Interviewer: What surface does this minibinder cover on its target, a bacterial TnsA endonuclease N-terminal domain-containing protein?

The target sequence is: MSDETPTFSYYRGTKQPSFATRTELEAAKLFDYHRIAWEYEPRTFILEQDERGNIVEAFTPDFFLPDLDLFVEVTEMKQSLVTAKNRKVRRLREMYPDVRIKLFYRKDFVRMAHKYDL

The starting binder is: SLAERVEREFQRIMAKLREIRRRHPGISSGDKLLVLIILVERAAARGLNLPPRQYDRFRAWLKQ

Structure prediction before any mutation:
Amino acid sequence: MSDETPTFSYYRGTKQPSFATRTELEAAKLFDYHRIAWEYEPRTFILEQDERGNIVEAFTPDFFLPDLDLFVEVTEMKQSLVTAKNRKVRRLREMYPDVRIKLFYRKDFVRMAHKYDL
Amino acid sequence: SLAERVEREFQRIMAKLREIRRRHPGISSGDKLLVLIILVERAAARGLNLPPRQYDRFRAWLKQ
């Protein structure tokens, strides 16, 4: 494993990433190793404002993959179907129907291998 | 040779990707990403590391 700040050849964001978790760092390395262009926390979506226009709820996905037009949110939780994060992703999809987002966690690989007969 | 085995593995991956698109024409971008990573990682686990030029083909498939 590289030290604190590995060299990223496929990073396409405008600011240096400051990963909040090791899981985010590992995902960034995975995209970069596979030569998939990626951005870190490139956009905050407003999910709720009060009547005065104050932001009550917002969501910043971890990554954007421009070649796929896809936001990615990495999670350490086992049950992605029943979480507060799942609620934010659902609200994002409702409010921004043209936005595509994937919840990405480790057991997705097992599910994909089965679903697509890999 | 190693080069020949790498080329065969690349062709096997591409054949599988084409099959997946045919059998699952509505496959999401998120699913495509994970599928590709699985296939390439399995090749790497067998010592068959794919050269950079072949990733242009993978990116093209991802964008379909």
């Amino acid at each position: 494993m590289s030290d604190e700040t590995p060299t990223f050849s496929y990073y396409r964001g405008t600011k240096q990433p400051s990963f909040a978790t090791r899981t985010e760092l590992e995902a960034a390395k995975l995209f970069d190793y596979h030569r998939i262009a990626w951005e870190y926390e490139p956009r905050t979506f407003i999910l709720e404002q009060d009547e005065r226009g104050n932001i009550v709820e917002a969501f910043t996905p971890d990554f954007f993959l421009p070649d796929l037009d896809l936001f990615v949110e990495v999670t350490e939780m086992k049950q992605s179907l029943v979480t507060a994060k799942n609620r934010k992703v659902r609200r994002l999809r409702e409010m921004y129907p043209d936005v595509r987002i994937k919840l990405f966690y480790r057991k997705d690989f097992v599910r994909m291998a089965h679903k697509y007969d890999l | 040779s190693l080069a020949e085995r790498v080329e065969r593995e690349f062709q096997r991956i591409m054949a599988k990707l084409r099959e997946i698109r045919r059998r699952h024409p509505g496959i999401s971008s998120g699913d495509k990403l994970l599928v590709l990573i699985i296939l390439v990682e399995r090749a790497a686990a067998r010592g068959l590391n794919l050269p950079p030029r072949q990733y242009d083909r993978f990116r093209a498939w991802l964008k379909q």

Designer: It covers a largely hydrophobic patch of helices, strands and loops bordered by charged residues, with its second helix across the middle. All the structures and binding effects here are computed predictions, not laboratory measurements.

Interviewer: The first round puts valine in place of the binder's Glu41, which hydrogen-bonds to and rests against target His34. Does binding rise?

Designer: No, it is predicted to fall sharply, so the start remains the working design. The variant cannot be placed reliably on the target. Valine's side chain cannot make that hydrogen bond, which may be the cause.

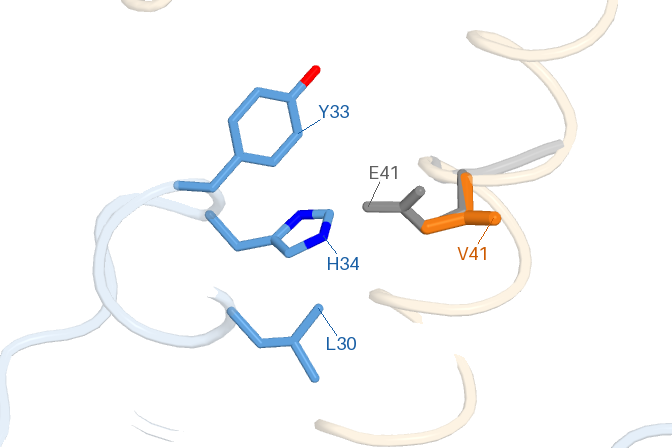
Valine (orange) in place of Glu41 (gray), overlaid on the earlier pose, with target Leu30, Tyr33 and His34 (blue). These views use one predicted model apiece and draw its polar contacts as dashes; the text follows the consensus of the predictions, so the two can differ.

Interviewer: Binder Ser29 touches target Leu68 and hydrogen-bonds to Arg100. Should I expect valine in its place to change binding?

Designer: Yes, for the better in the prediction, and Val29 joins the working design. It lies against target Leu68, Leu70 and Arg100, so the added nonpolar contact probably outweighs the lost hydrogen bond.

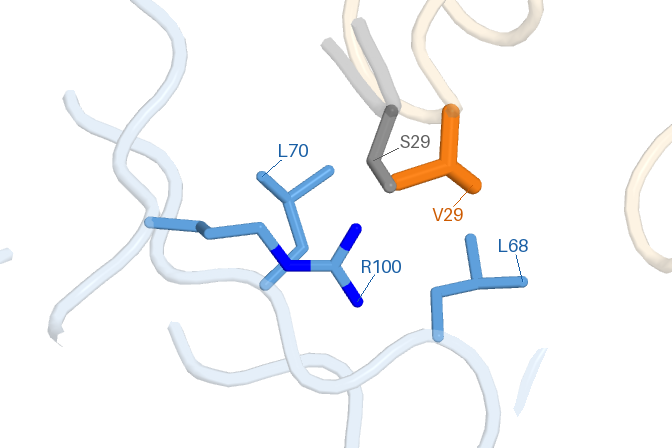
Valine in place of Ser29, with target Leu68, Leu70 and Arg100.

Interviewer: Binder Ile37 meets target Leu30, Phe104 and Phe109. Does leucine in its place make the binder stick better?

Designer: No, predicted binding stays roughly where it is, and Ile37 remains. Leucine trades target Phe109 for His34, apparently an even exchange.

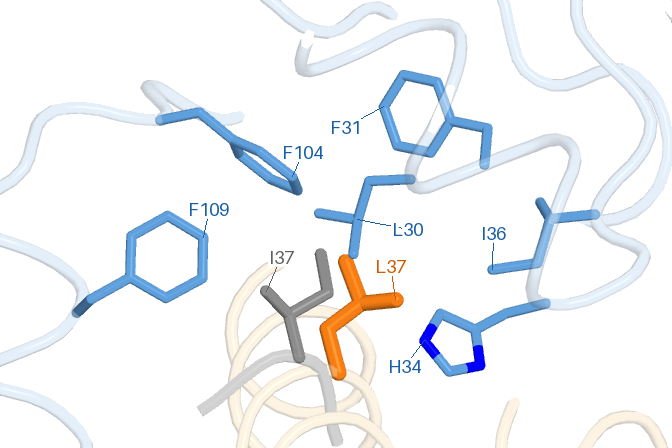
Leucine in place of Ile37, with target Leu30, His34, Phe104 and Phe109.

Interviewer: With methionine in place of Leu62, which leans on target Leu68, how well does the binder bind?

Designer: About as well as before, by the prediction, so Leu62 stays. Methionine reaches the same target leucine and seems to do the same hydrophobic job.

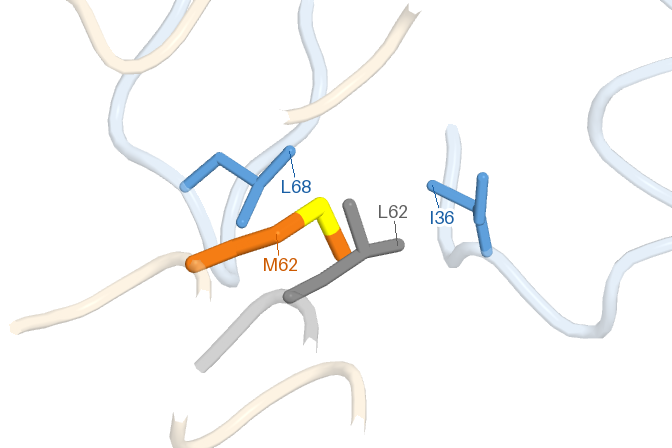
Methionine in place of Leu62, with target Ile36 and Leu68.

Interviewer: Next come isoleucine in place of Val35 and lysine in place of Arg59. The valine touches target Tyr116 and Leu118, while the arginine lies against target Arg35 and hydrogen-bonds to its backbone. Better or worse?

Designer: Neither; computed binding looks about equal, and the pair is dropped. Isoleucine adds target Met112, and lysine exchanges the Arg35 contacts for a salt bridge to target Asp67. Each could be neutral, or they could cancel.

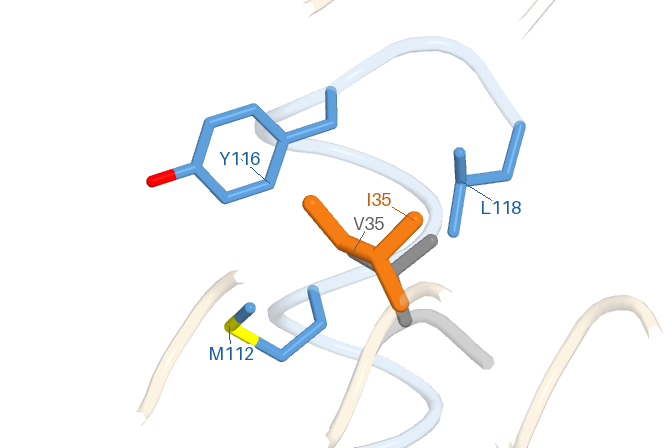
Isoleucine in place of Val35, with target Met112, Tyr116 and Leu118.

Interviewer: What's the verdict on tyrosine in place of Ile38, which sits against target Phe109 and Leu118?

Designer: Unfavorable, with weaker predicted binding. Tyrosine keeps both partners and adds target Ala113, but binder Arg42 loses its hold on target Leu118, and binder Glu19 ends up near the like-charged target Asp117. The ring may be too bulky here.

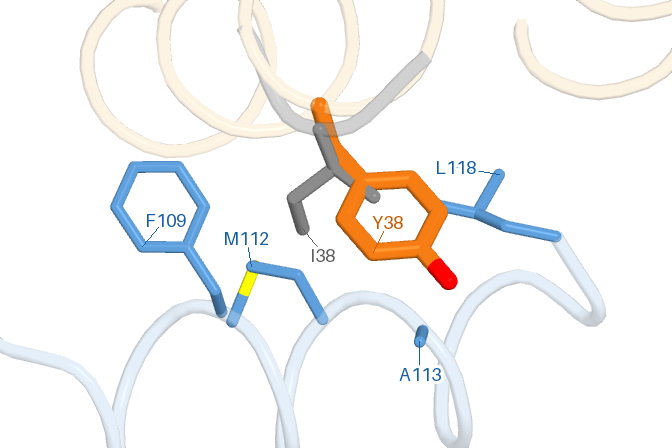
Tyrosine in place of Ile38, with target Phe109, Ala113 and Leu118.

Interviewer: Does binding rise with glutamate in place of that same Ile38?

Designer: No, it is expected to fall. Glutamate still reaches target Phe109 and Leu118, but holding a charge against hydrophobic residues is probably costly. Binder Glu19 again sits near target Asp117.

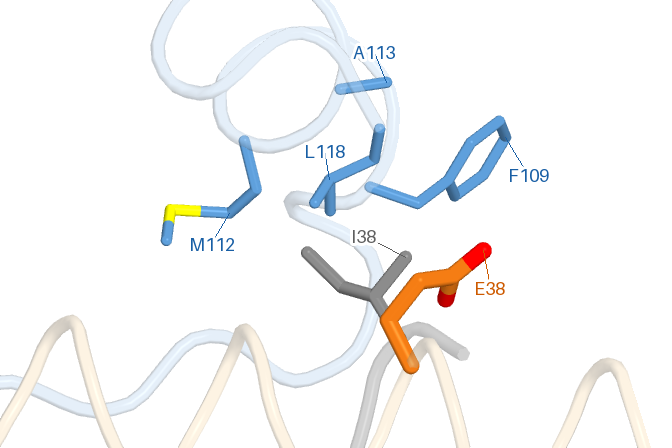
Glutamate in place of Ile38, with target Phe109, Met112 and Leu118.

Interviewer: Would threonine in place of Ile38 leave binding intact, or change it?

Designer: Change it, for the worse in the prediction, so Ile38 stays. Threonine keeps target Leu118 but loses Phe109. Taken together, these variants suggest a site suited to a medium-sized nonpolar side chain.

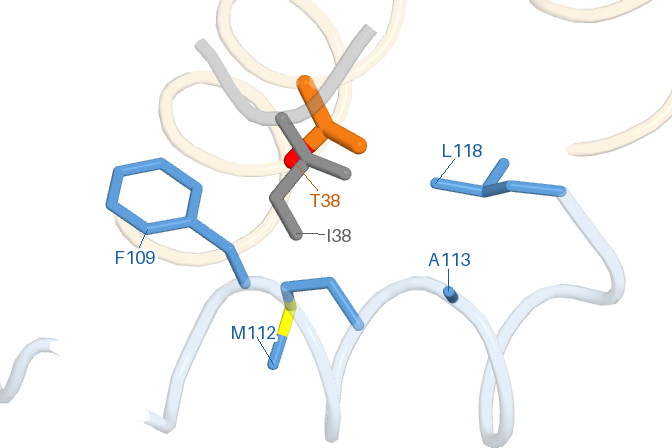
Threonine in place of Ile38, with target Phe109, Met112 and Leu118.

Interviewer: Binder Arg42 rests on target Leu118 and hydrogen-bonds to its backbone. Does leucine in its place improve binding?

Designer: No, modelled binding gets worse, and Arg42 stays. Leucine finds no lasting contact with the target, presumably because it lacks arginine's reach and hydrogen-bonding tip.

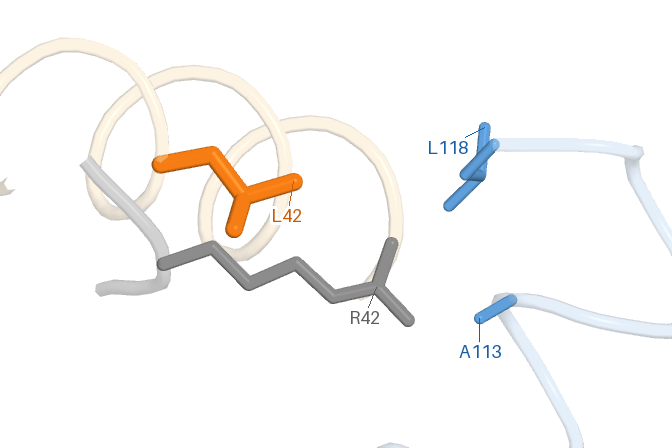
Leucine in place of Arg42, with target Ala113 and Leu118.

Interviewer: In the working design, Lys63 only grazes target Asp67 and Leu68. How is binding with isoleucine in its place?

Designer: It is predicted to be much as before, so lysine remains. Isoleucine also just brushes those residues, probably too lightly to matter.

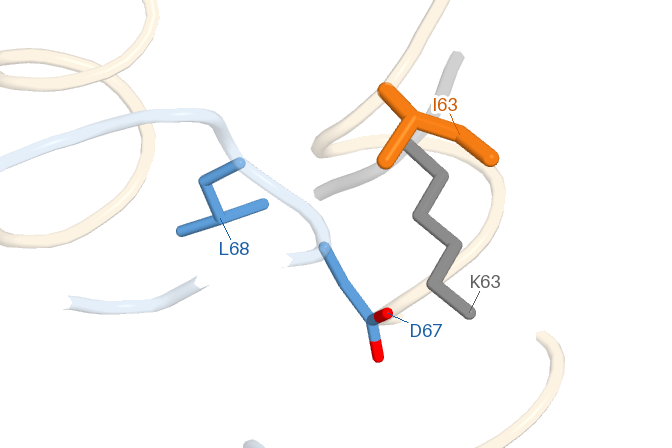
Isoleucine in place of Lys63, with target Asp67 and Leu68.

Interviewer: Binder Ala44 has no consistent contact with the target. Is arginine in its place better or worse?

Designer: Better, as computed, and Arg44 is carried forward. It lies against target Tyr33 and hydrogen-bonds to it. The long side chain seems to extend the interface to a ring that alanine cannot reach.

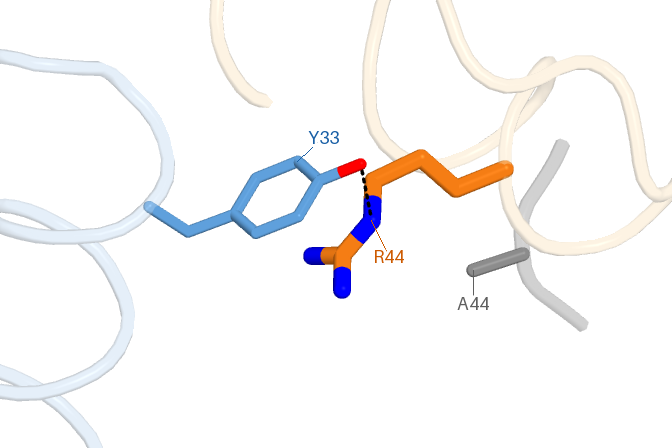
Arginine in place of Ala44, with target Tyr33.

Interviewer: Now take histidine in place of Asn49, a loop residue hydrogen-bonded to target Tyr33, with phenylalanine in place of Tyr55, which touches target Tyr33, His34 and Arg35. What's the verdict?

Designer: Favorable: predicted binding improves, and both enter the working design. Each keeps its predecessor's contacts, while binder Arg44 loses its hydrogen bond to target Tyr33. The contacts don't explain the gain, and neither substitution can be credited alone.

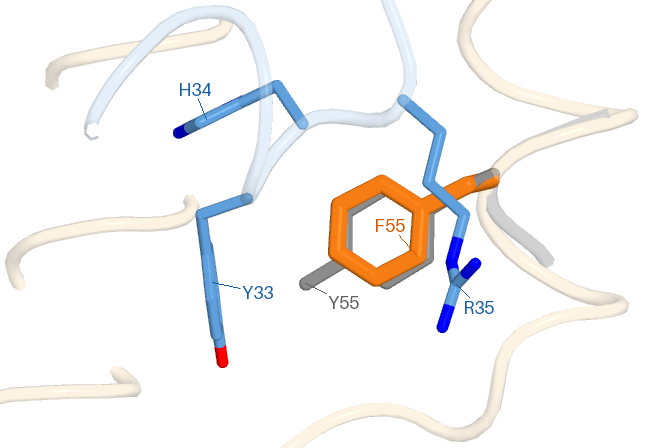
Phenylalanine in place of Tyr55, with target Tyr33, His34 and Arg35.

Interviewer: This round puts alanine in place of Gly30, which skims target Leu70 and Lys102, and tyrosine back in place of Phe55, beside target Tyr33, His34 and Arg35. Should I expect a change?

Designer: Yes, a predicted change for the worse, so neither is kept. Alanine presses on target Leu70 and Lys102, binder Asp31 loses its salt bridge to that lysine, and the tyrosine misses target Tyr33. The new methyl group may displace the lysine, but either substitution could be responsible.

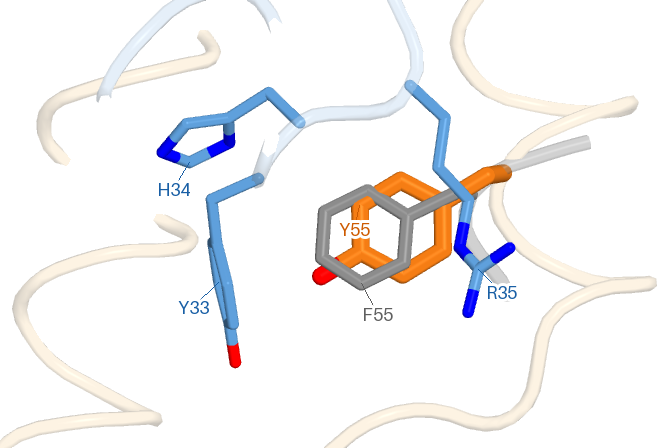
Tyrosine in place of Phe55, with target Tyr33, His34 and Arg35.

Interviewer: Binder Val29 now touches target Leu68 and Leu70, and binder Arg44 touches target Tyr33. Does leucine in place of each make it stick better?

Designer: No, computed binding is far worse, and the working design stands. Both leucines keep those partners, though binder Leu34 loses target Asp108 and binder Ile37 loses target Phe104. Such losses also occur in neutral rounds, so they hardly explain a drop this large.

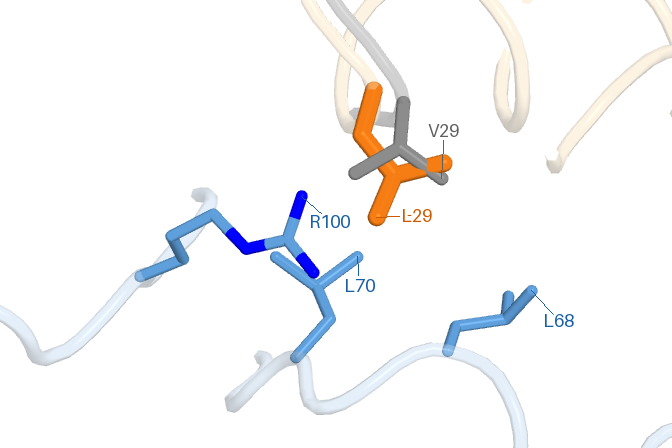
Leucine in place of Val29, with target Leu68, Leu70 and Arg100.

Interviewer: How well does it bind with histidine in place of Lys63, which at this stage rests against target Asp67?

Designer: About equally well, by the prediction, so Lys63 stays. Histidine makes the same contact, again suggesting a tolerant position.

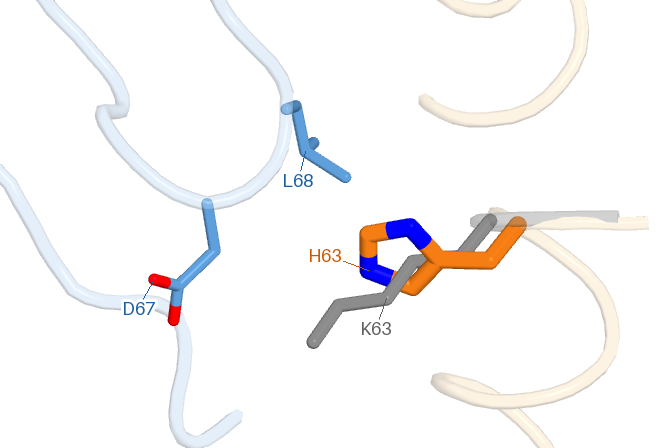
Histidine in place of Lys63, with target Asp67 and Leu68.

Interviewer: Consider leucine in place of His24, a loop residue against target Tyr116, with glutamate in place of Val29, against target Leu68 and Leu70. Better or worse?

Designer: Far worse in the prediction, and both are dropped. Leucine still meets target Tyr116, though binder Ile20 loses it, and glutamate scarcely reaches target Leu68, Leu70 and Arg100. A charge beside those leucines is a plausible cause, but the pairing leaves that uncertain.

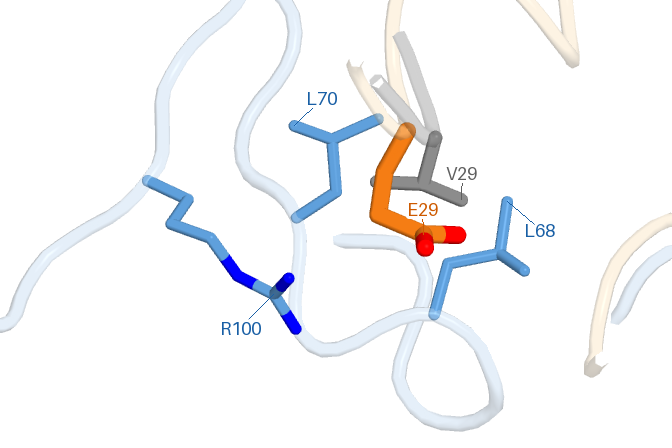
Glutamate in place of Val29, with target Leu68, Leu70 and Arg100.

Interviewer: Binder Lys16 hydrogen-bonds to the backbone of target Asp117 and touches Leu118, while binder Leu33 meets target Phe104. What's the verdict on isoleucine in place of each?

Designer: Unfavorable, with weaker modelled binding, so neither is kept. Binder Ile33 holds target Phe104 and adds Ile36, but binder Ile16 loses the hydrogen bond and only grazes target Leu118. That loss may dominate, although no variant separates the two.

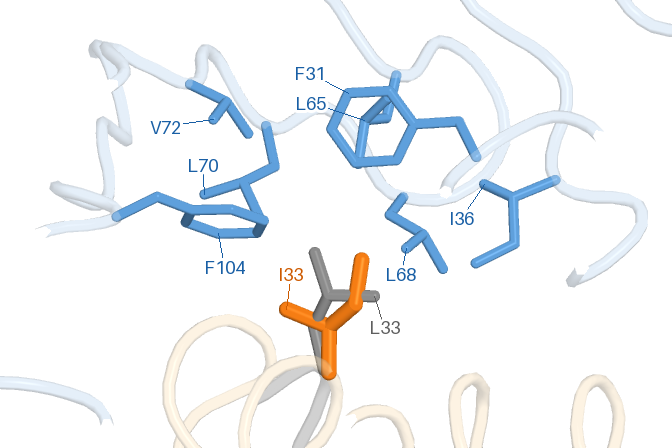
Isoleucine in place of Leu33, with target Ile36, Leu68 and Phe104.

Interviewer: Which design comes out best overall?

Designer: The one with valine in place of Ser29, arginine in place of Ala44, histidine in place of Asn49 and phenylalanine in place of Tyr55. It is predicted to bind far better than the start, with a confidently modelled interface.

Its sequence is: SLAERVEREFQRIMAKLREIRRRHPGISVGDKLLVLIILVERARARGLHLPPRQFDRFRAWLKQ

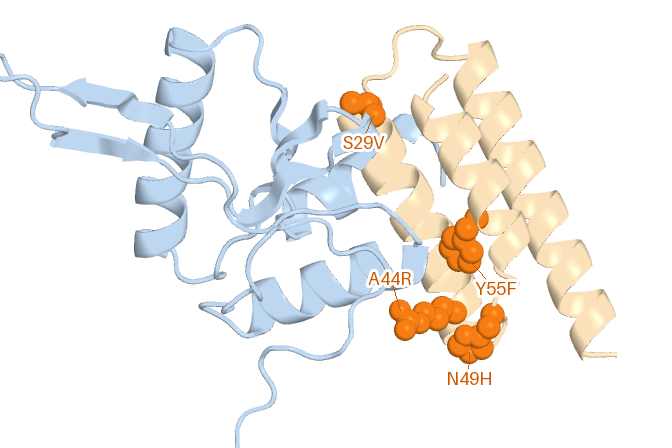
The final complex, with the target pale blue, the binder pale orange and side chains that differ from the start as orange spheres.

Interviewer: So what does this target want from a binder?

Designer: The predictions favor a hydrophobic face on the binder's second helix. Leu33, Leu34, Val35, Ile37 and Ile38 together cover target Leu30, Phe104, Phe109, Met112, Tyr116 and Leu118, and a compact nonpolar residue at binder position 29 suits target Leu68 and Leu70.

Around that face they favor polar anchors: binder Glu41 to target His34, binder Asp31 to target Lys102, Lys115 and Tyr116, and binder Lys16 and Arg42 to the backbone of the target's tail. In the best design, binder Arg44, His49 and Phe55 also gather around target Tyr33. Binder positions 37 and 62 each accept a similar hydrophobic residue, and 63 is tolerant.

They disfavor a bulky, charged or small polar side chain at binder position 38, and nonpolar replacements for Glu41 or Arg42. With less certainty, since the evidence comes from paired substitutions, they also argue against leucine or glutamate at 29, enlarging Gly30 and giving up Lys16.